The target was an archaeal RelE/ParE family toxin from a type II toxin-antitoxin system: MFEFDLSDKFRKTLIKLSKKDPIIARAINRKIKEIINRSEEEIHIYKNLMHGLKNLKRVHITEWLIMTFEVDLENKIILFTNIASRDDVYKRK

The starting design was a 63-residue minibinder: MRYYDKMSKEEVLEFIDVLEFLFGHVGGDKAKELLEKAKEYAKNGDLKSAYKEVIKALNELEQ

This is the structural model for those sequences.
Amino acid sequence: MFEFDLSDKFRKTLIKLSKKDPIIARAINRKIKEIINRSEEEIHIYKNLMHGLKNLKRVHITEWLIMTFEVDLENKIILFTNIASRDDVYKRK
Amino acid sequence: MRYYDKMSKEEVLEFIDVLEFLFGHVGGDKAKELLEKAKEYAKNGDLKSAYKEVIKALNELEQ
């Protein structure tokens, strides 16, 4: 099981979402617990956020909400870095 | 919109547990106290008071 931490950006966003929609907060929590309970072999199943962002992984919380995290296999720690809408993450230039 | 007004007792308790898990070591003593107070209200069936205490706790965590 991985240890975990929340970046300041992640924590602030999570607090705002929790005030607005407790269902989203519960979904985020379920996904965090799922991720930190992966084995070191299984953690590779998660996709990178974008091609070229090799250290930053992403999962969908909902169809429209994405959570990102970084995996430190050496120390067995996961840092949750951001929560952003799909429109904001995948908006093109 | 007051989604908390329509949550069941079990949903409110689960939500409080989520907040304790995610913020348990980064929140100050005040936020922890407010979450414990919210949990006691929810256990007693006073979901309106539990909701108020949860919002106060989230405001504390935001500071």

The site combined a helical surface of the target, from Arg11 to Ile36, with a strand carrying Phe4, Asp5 and Leu6. On the binder's first helix, Phe15 lay against target Ser18 and Pro22, Val18 against Asn29, Phe21 against Phe4 and Lys33, Leu22 against Leu14, and Phe23 against Arg11, Leu14 and Ile15. The binder's third helix met target Ile15, Ser18 and Lys19.

Binding was never measured, and every structure and outcome here was computed. Each mutant was made from the best design so far, the incumbent, and compared with it. Substitutions always refer to the binder.

Leu22→Ser was evaluated for its effect on binding, and the prediction was strongly unfavorable. The leucine had rested against target Leu14, whereas the mutant could not be placed on the target with confidence. Serine is small and polar, so it probably left a hydrophobic patch uncovered.

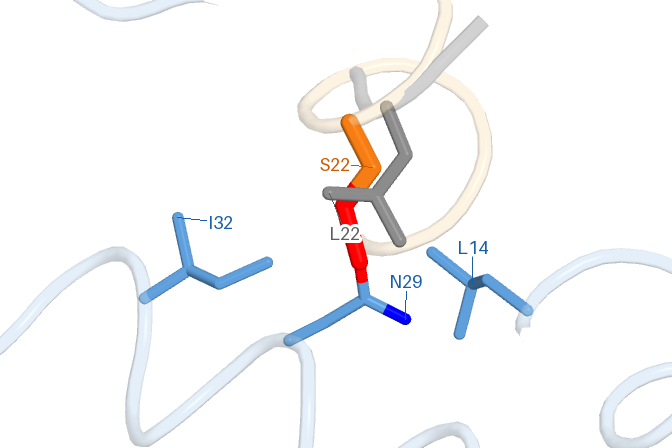
Leu22→Ser is shown with the old side chain in gray, the new one in orange, and target Leu14, Asn29 and Ile32 in blue. These views use one predicted model apiece and draw its polar contacts as dashes; the text goes by what most predictions agree on, which may be fewer bonds.

The Val18→Thr mutant was predicted to be about as able to bind as the incumbent, and was not kept. Threonine lay against target Asn29 as valine had, and binder Ile55 picked up a contact with target Lys19. The two side chains share a branched shape, which may explain why so little changed.

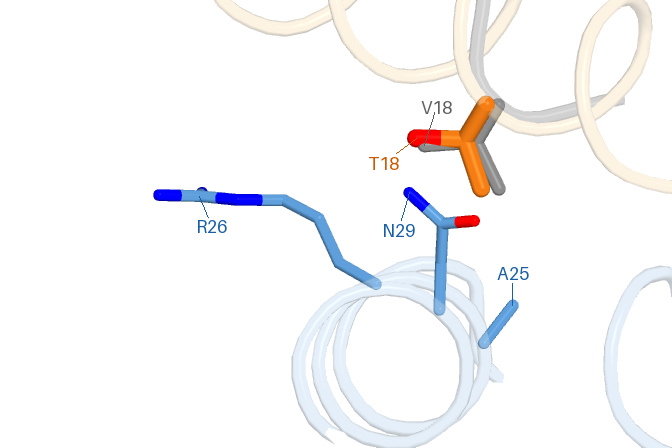
Val18→Thr is shown with target Ala25, Arg26 and Asn29.

With Phe23→Glu, the binder was expected to bind far less avidly. The ring had covered target Arg11, Leu14 and Ile15, and no reliable binding arrangement emerged without it. Glutamate can pair with arginine in principle, but it was apparently a poor replacement beside two aliphatic side chains.

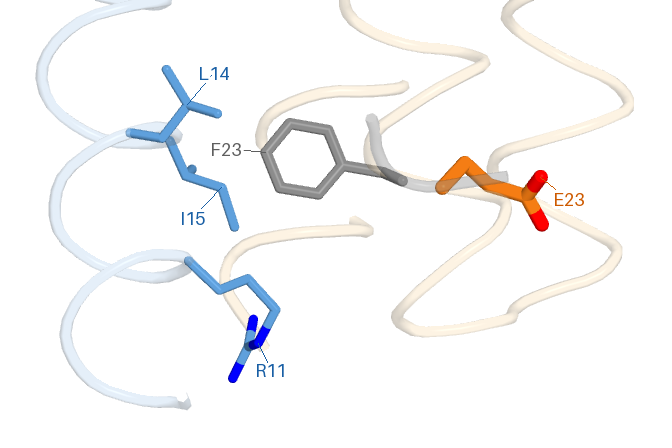
Phe23→Glu is shown with target Arg11, Leu14 and Ile15.

With Leu22→Glu, the modelled association seemed to deteriorate. The contact with target Leu14 again gave way to an uncertain placement. The penalty was smaller than with serine, perhaps because glutamate retains more hydrocarbon, but both results suggested a need for a nonpolar side chain here.

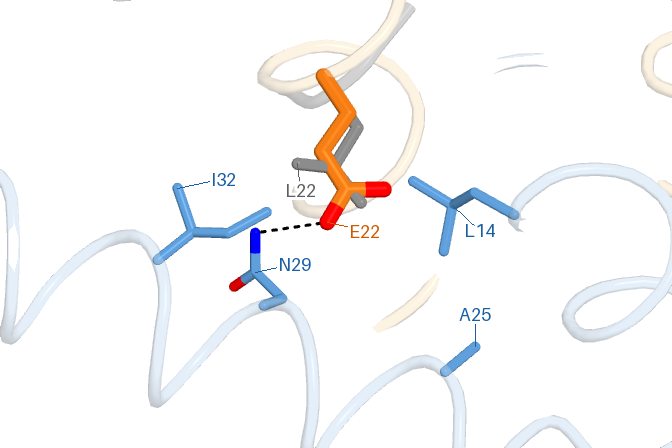
Leu22→Glu is shown with target Leu14, Ala25, Asn29 and Ile32.

When Phe21→Glu was evaluated, the computed effect on binding was unfavorable. Phenylalanine had lain against target Phe4 and Lys33, while glutamate instead formed a hydrogen bond to target Asn29. A polar group must shed water to make such a bond, so the gain probably fell short of the lost aromatic packing.

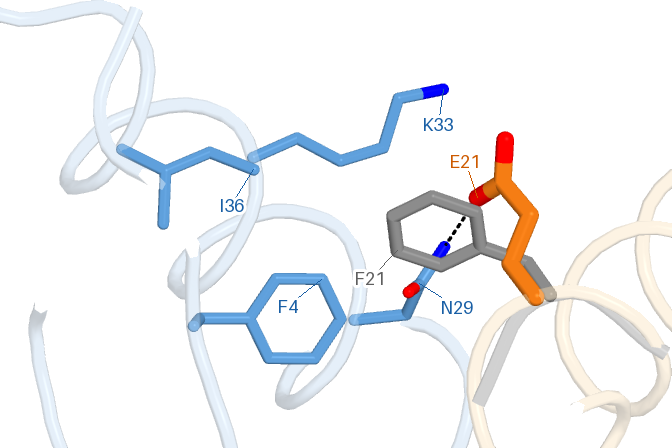
Phe21→Glu is shown with target Phe4, Asn29, Lys33 and Ile36.

Leu61→Ala was predicted to leave the binder less able to bind. This third-helix leucine had only grazed target Arg11 and Ile15, yet the mutant had no dependable position on the target. Such light contacts did not explain the loss, although the leucine may have supported the binder's own fold.

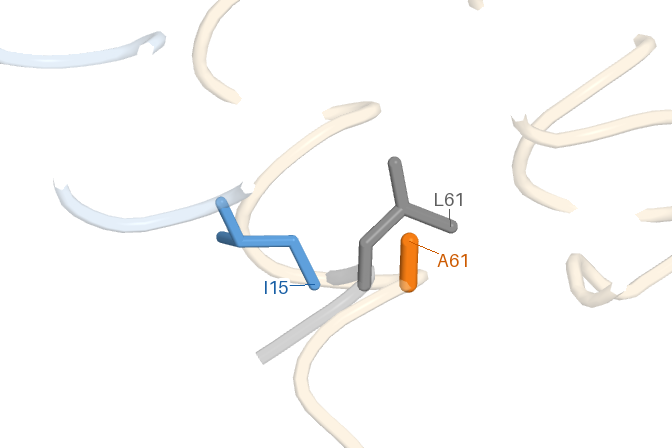
Leu61→Ala is shown with target Ile15.

With Met1→Gln + Leu22→Met, the binder was expected to bind more avidly, and this mutant became the incumbent. Neither residue at position 1 engaged the target consistently. Met22 kept the contact with target Leu14 and also reached Asn29 and Ile32, while binder Phe23 lost touch with target Arg11. The longer, flexible methionine was a plausible source of the gain, but the substitutions were not tested separately.

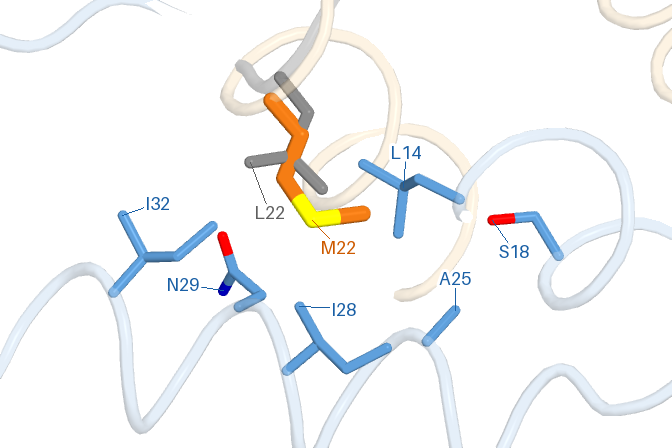
Leu22→Met is shown with target Leu14, Ser18, Ala25, Ile28, Asn29 and Ile32.

With Met22→Phe, the predicted association weakened. The ring retained target Leu14 and Asn29 and added Ala25 and Ile28, but gave up Ile32, which binder Phe21 now touched. Binder Phe23 regained target Arg11, and binder His25 came away from target Phe4. The rigid ring may have displaced its neighbors, a reminder that added contacts need not mean a better fit.

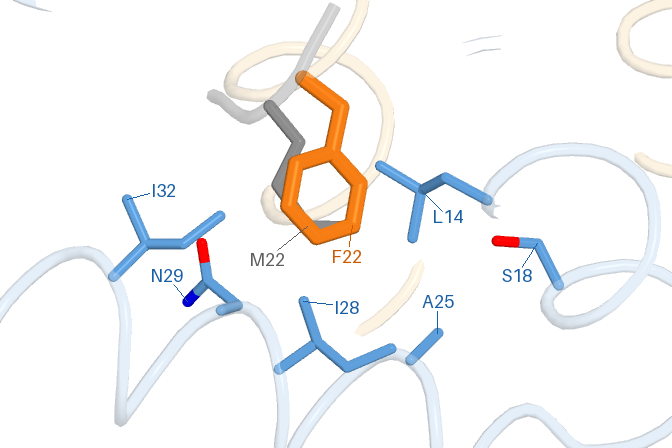
Met22→Phe is shown with target Leu14, Ser18, Ala25, Ile28, Asn29 and Ile32.

His25→Asp was assessed for its effect on binding, and the prediction was unfavorable. From the loop after the first helix, histidine had leaned on target Phe4. Aspartate found no lasting partner, although binder Phe23 recovered target Arg11. Losing the ring probably mattered, and the negative charge may also have been unwelcome near target Asp5.

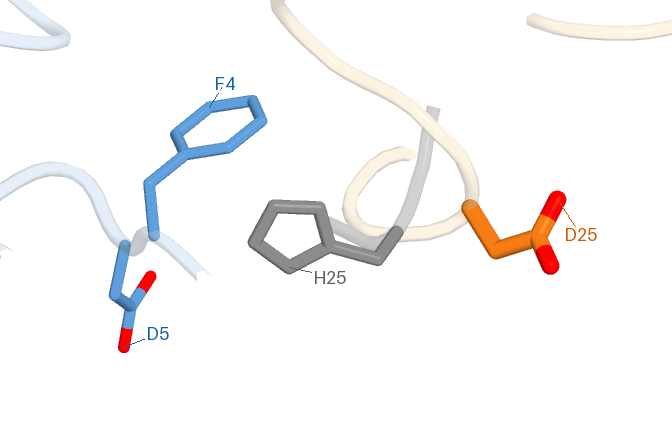
His25→Asp is shown with target Phe4 and Asp5.

The Leu19→Asp + Asn59→Asp mutant was predicted to be much less able to bind. Position 19, in the first helix, only brushed target Ser18 before and after. In the third helix, position 59 exchanged a hydrogen bond to target Lys19 for a salt bridge. Binder Glu14 also gained a salt bridge to target Arg30, while binder Met7 lost target Pro22. These contacts hardly accounted for so large a decline. A charge at position 19 may have disturbed the binder's core, but neither substitution was isolated.

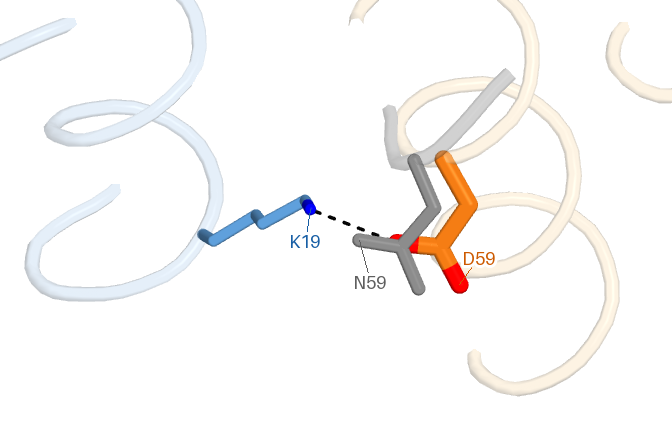
Asn59→Asp is shown with target Lys19.

With Tyr3→Trp, the binder was expected to hold the target more avidly, and the substitution was carried forward. In the N-terminal loop, tyrosine had touched target Asp21 and Pro22, whereas tryptophan kept only Pro22. Binder His25 gained contact with target Asp5, and binder Leu58 lost target Ile15. Aromatic rings stack well on proline, so the broader indole may have covered Pro22 better.

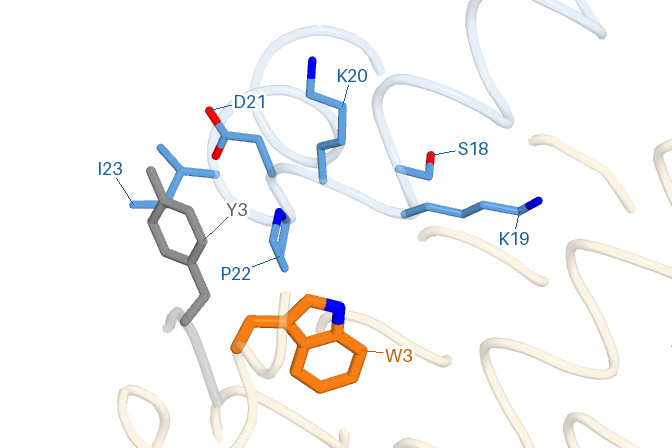
Tyr3→Trp is shown with target Ser18, Lys19, Lys20, Asp21, Pro22 and Ile23.

With Leu58→Phe + Glu62→Tyr, the modelled association deteriorated sharply. On the third helix, Leu58 had sat against target Ser18 and Lys19, while Glu62 had touched target Ile15 and formed a salt bridge with Lys19. The mutant yielded no trustworthy complex. Two bulky rings may have crowded this face, although their separate effects were unknown.

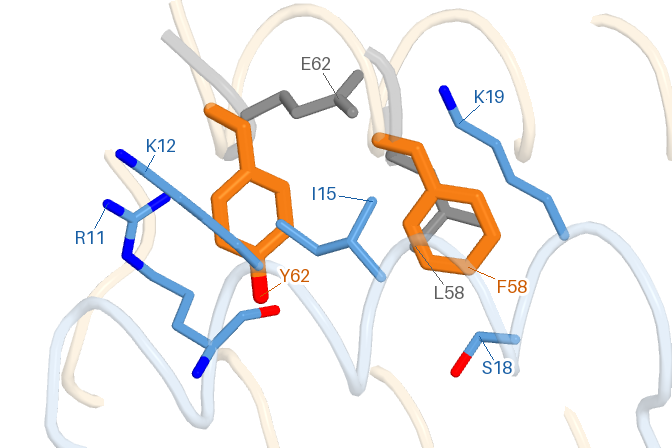
Leu58→Phe + Glu62→Tyr is shown laid onto the earlier design's pose, with target Arg11, Lys12, Ile15, Ser18 and Lys19.

When Leu58→Ile was evaluated, the predicted effect on binding was strongly unfavorable. Where leucine had fitted against target Ser18 and Lys19, isoleucine left the binder's placement unresolved. The two are the same size, but isoleucine branches closer to the backbone and is less comfortable in a helix. The position therefore appeared to demand a particular shape as well as hydrophobicity.

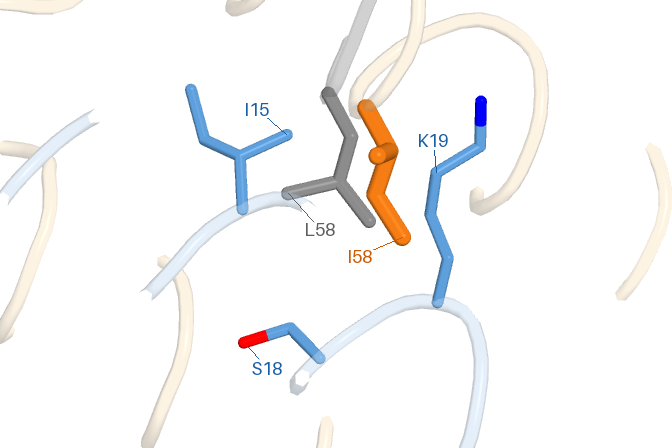
Leu58→Ile is shown with target Ile15, Ser18 and Lys19.

Glu14→Asp + His25→Lys was predicted to leave the binder about as able to bind, so the incumbent stayed. In the first helix, Glu14 had lacked a consistent partner, and Asp14 formed a salt bridge with target Arg26. His25 had lain against target Phe4 and Asp5, hydrogen bonding to Asp5 and the Phe4 backbone, whereas Lys25 paired with target Glu3. Binder Val26 also met target Arg11. The new interactions may have offset the loss of histidine's contacts.

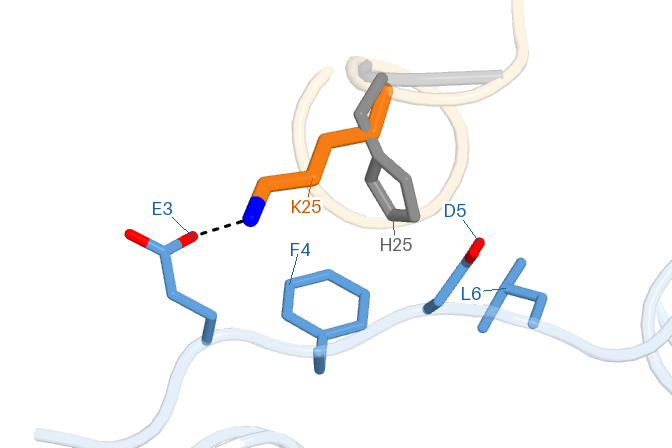
His25→Lys is shown with target Glu3, Phe4, Asp5 and Leu6.

With Phe21→Asp, the binder was expected to bind less avidly. Aspartate stayed against target Lys33, formed a salt bridge with it and hydrogen bonded to Asn29, but lost Phe4. Binder Val18 and Met22 gained target Ala25, while binder His25 parted from target Asp5 and binder Leu61 from target Ile15. As with glutamate, polar bonds apparently could not replace the ring.

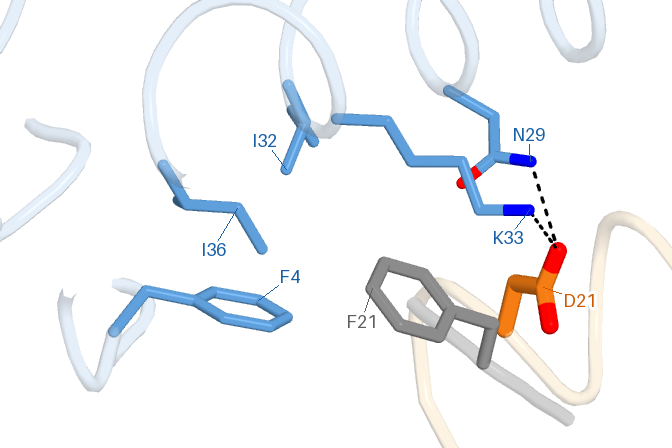
Phe21→Asp is shown with target Phe4, Asn29, Ile32, Lys33 and Ile36.

With Val18→Ser, the predicted association improved, giving a new incumbent. Serine preserved valine's contacts with target Arg26 and Asn29 and added a hydrogen bond to Asn29. Binder Phe15, Phe21 and Met22 gained target Arg26, Ile36 and Ile28, respectively, although binder His25 lost its hold on target Asp5. Threonine had offered a hydroxyl without benefit in the starting design, so serine's smaller size may have helped the helix settle and the bond form.

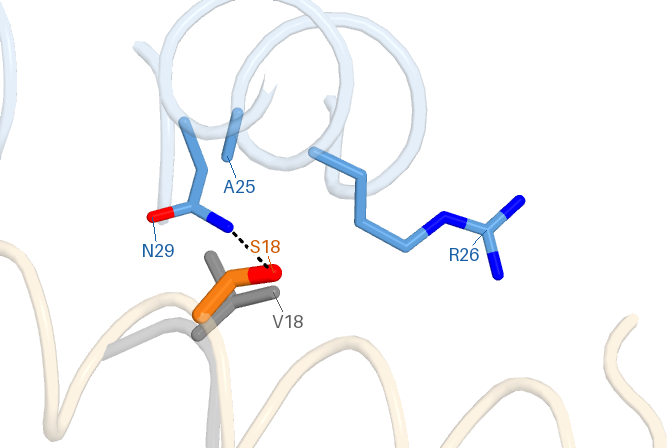
Val18→Ser is shown with target Ala25, Arg26 and Asn29.

Lys52→Glu + Glu62→Ala was evaluated for its effect on binding, and the prediction was neutral, so the pair was not kept. Position 52, in the third helix, had no regular target partner in either form. Ala62 still touched target Ile15 but lost the salt bridge to Lys19, while binder Trp3 gained a hydrogen bond to that lysine's backbone. The salt bridge thus seemed dispensable, at least in this combination.

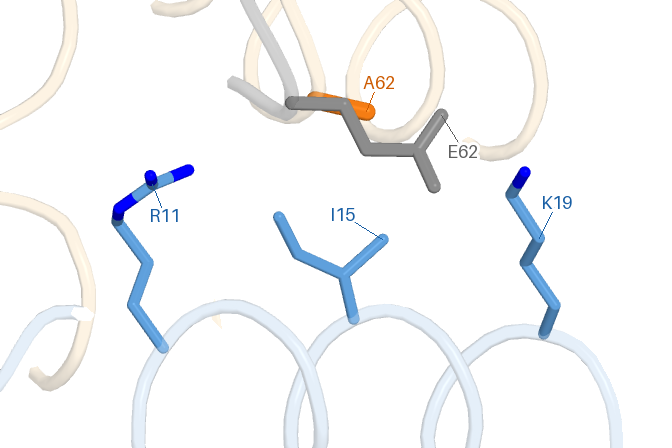
Glu62→Ala is shown with target Arg11, Ile15 and Lys19.

The best design carried Met1→Gln + Tyr3→Trp + Val18→Ser + Leu22→Met and was predicted to be a far better binder than the starting design: QRWYDKMSKEEVLEFIDSLEFMFGHVGGDKAKELLEKAKEYAKNGDLKSAYKEVIKALNELEQ

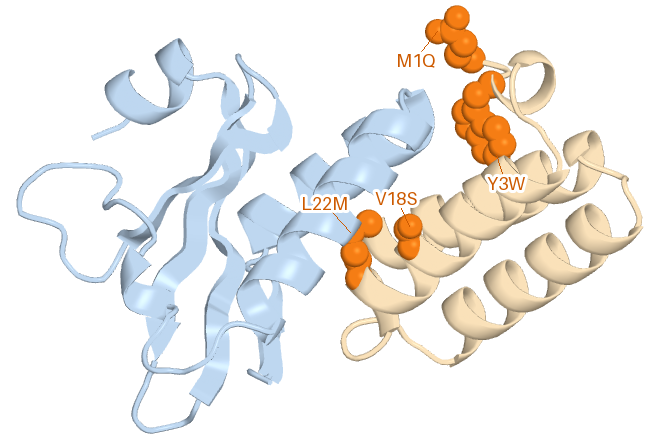
The whole final complex is shown with the target in pale blue, the binder in pale orange, and the side chains that differ from the start as orange spheres.

Overall, the predictions favored a well-fitted hydrophobic face on the binder's first helix. They preferred phenylalanine at 21 against target Phe4, Lys33 and Ile36, flexible methionine at 22 against target Leu14, Ile28, Asn29 and Ile32, and phenylalanine at 23 against target Leu6, Arg11, Leu14 and Ile15. On the third helix, they favored leucines at 58 and 61, beside target Ile15. Around this center, they rewarded a small hydrogen-bonding serine at 18 facing target Asn29 and a broad aromatic ring at 3 over target Pro22, and preferred histidine to aspartate at 25 beside target Phe4.

The predictions argued against acidic residues at binder positions 21 to 23, serine or phenylalanine at 22, isoleucine at 58 and alanine at 61. They also disfavored paired aspartates at 19 and 59 and paired aromatics at 58 and 62. No mutant that gained a salt bridge displaced the incumbent, which suggested that close nonpolar fit deserved attention before added charge pairing.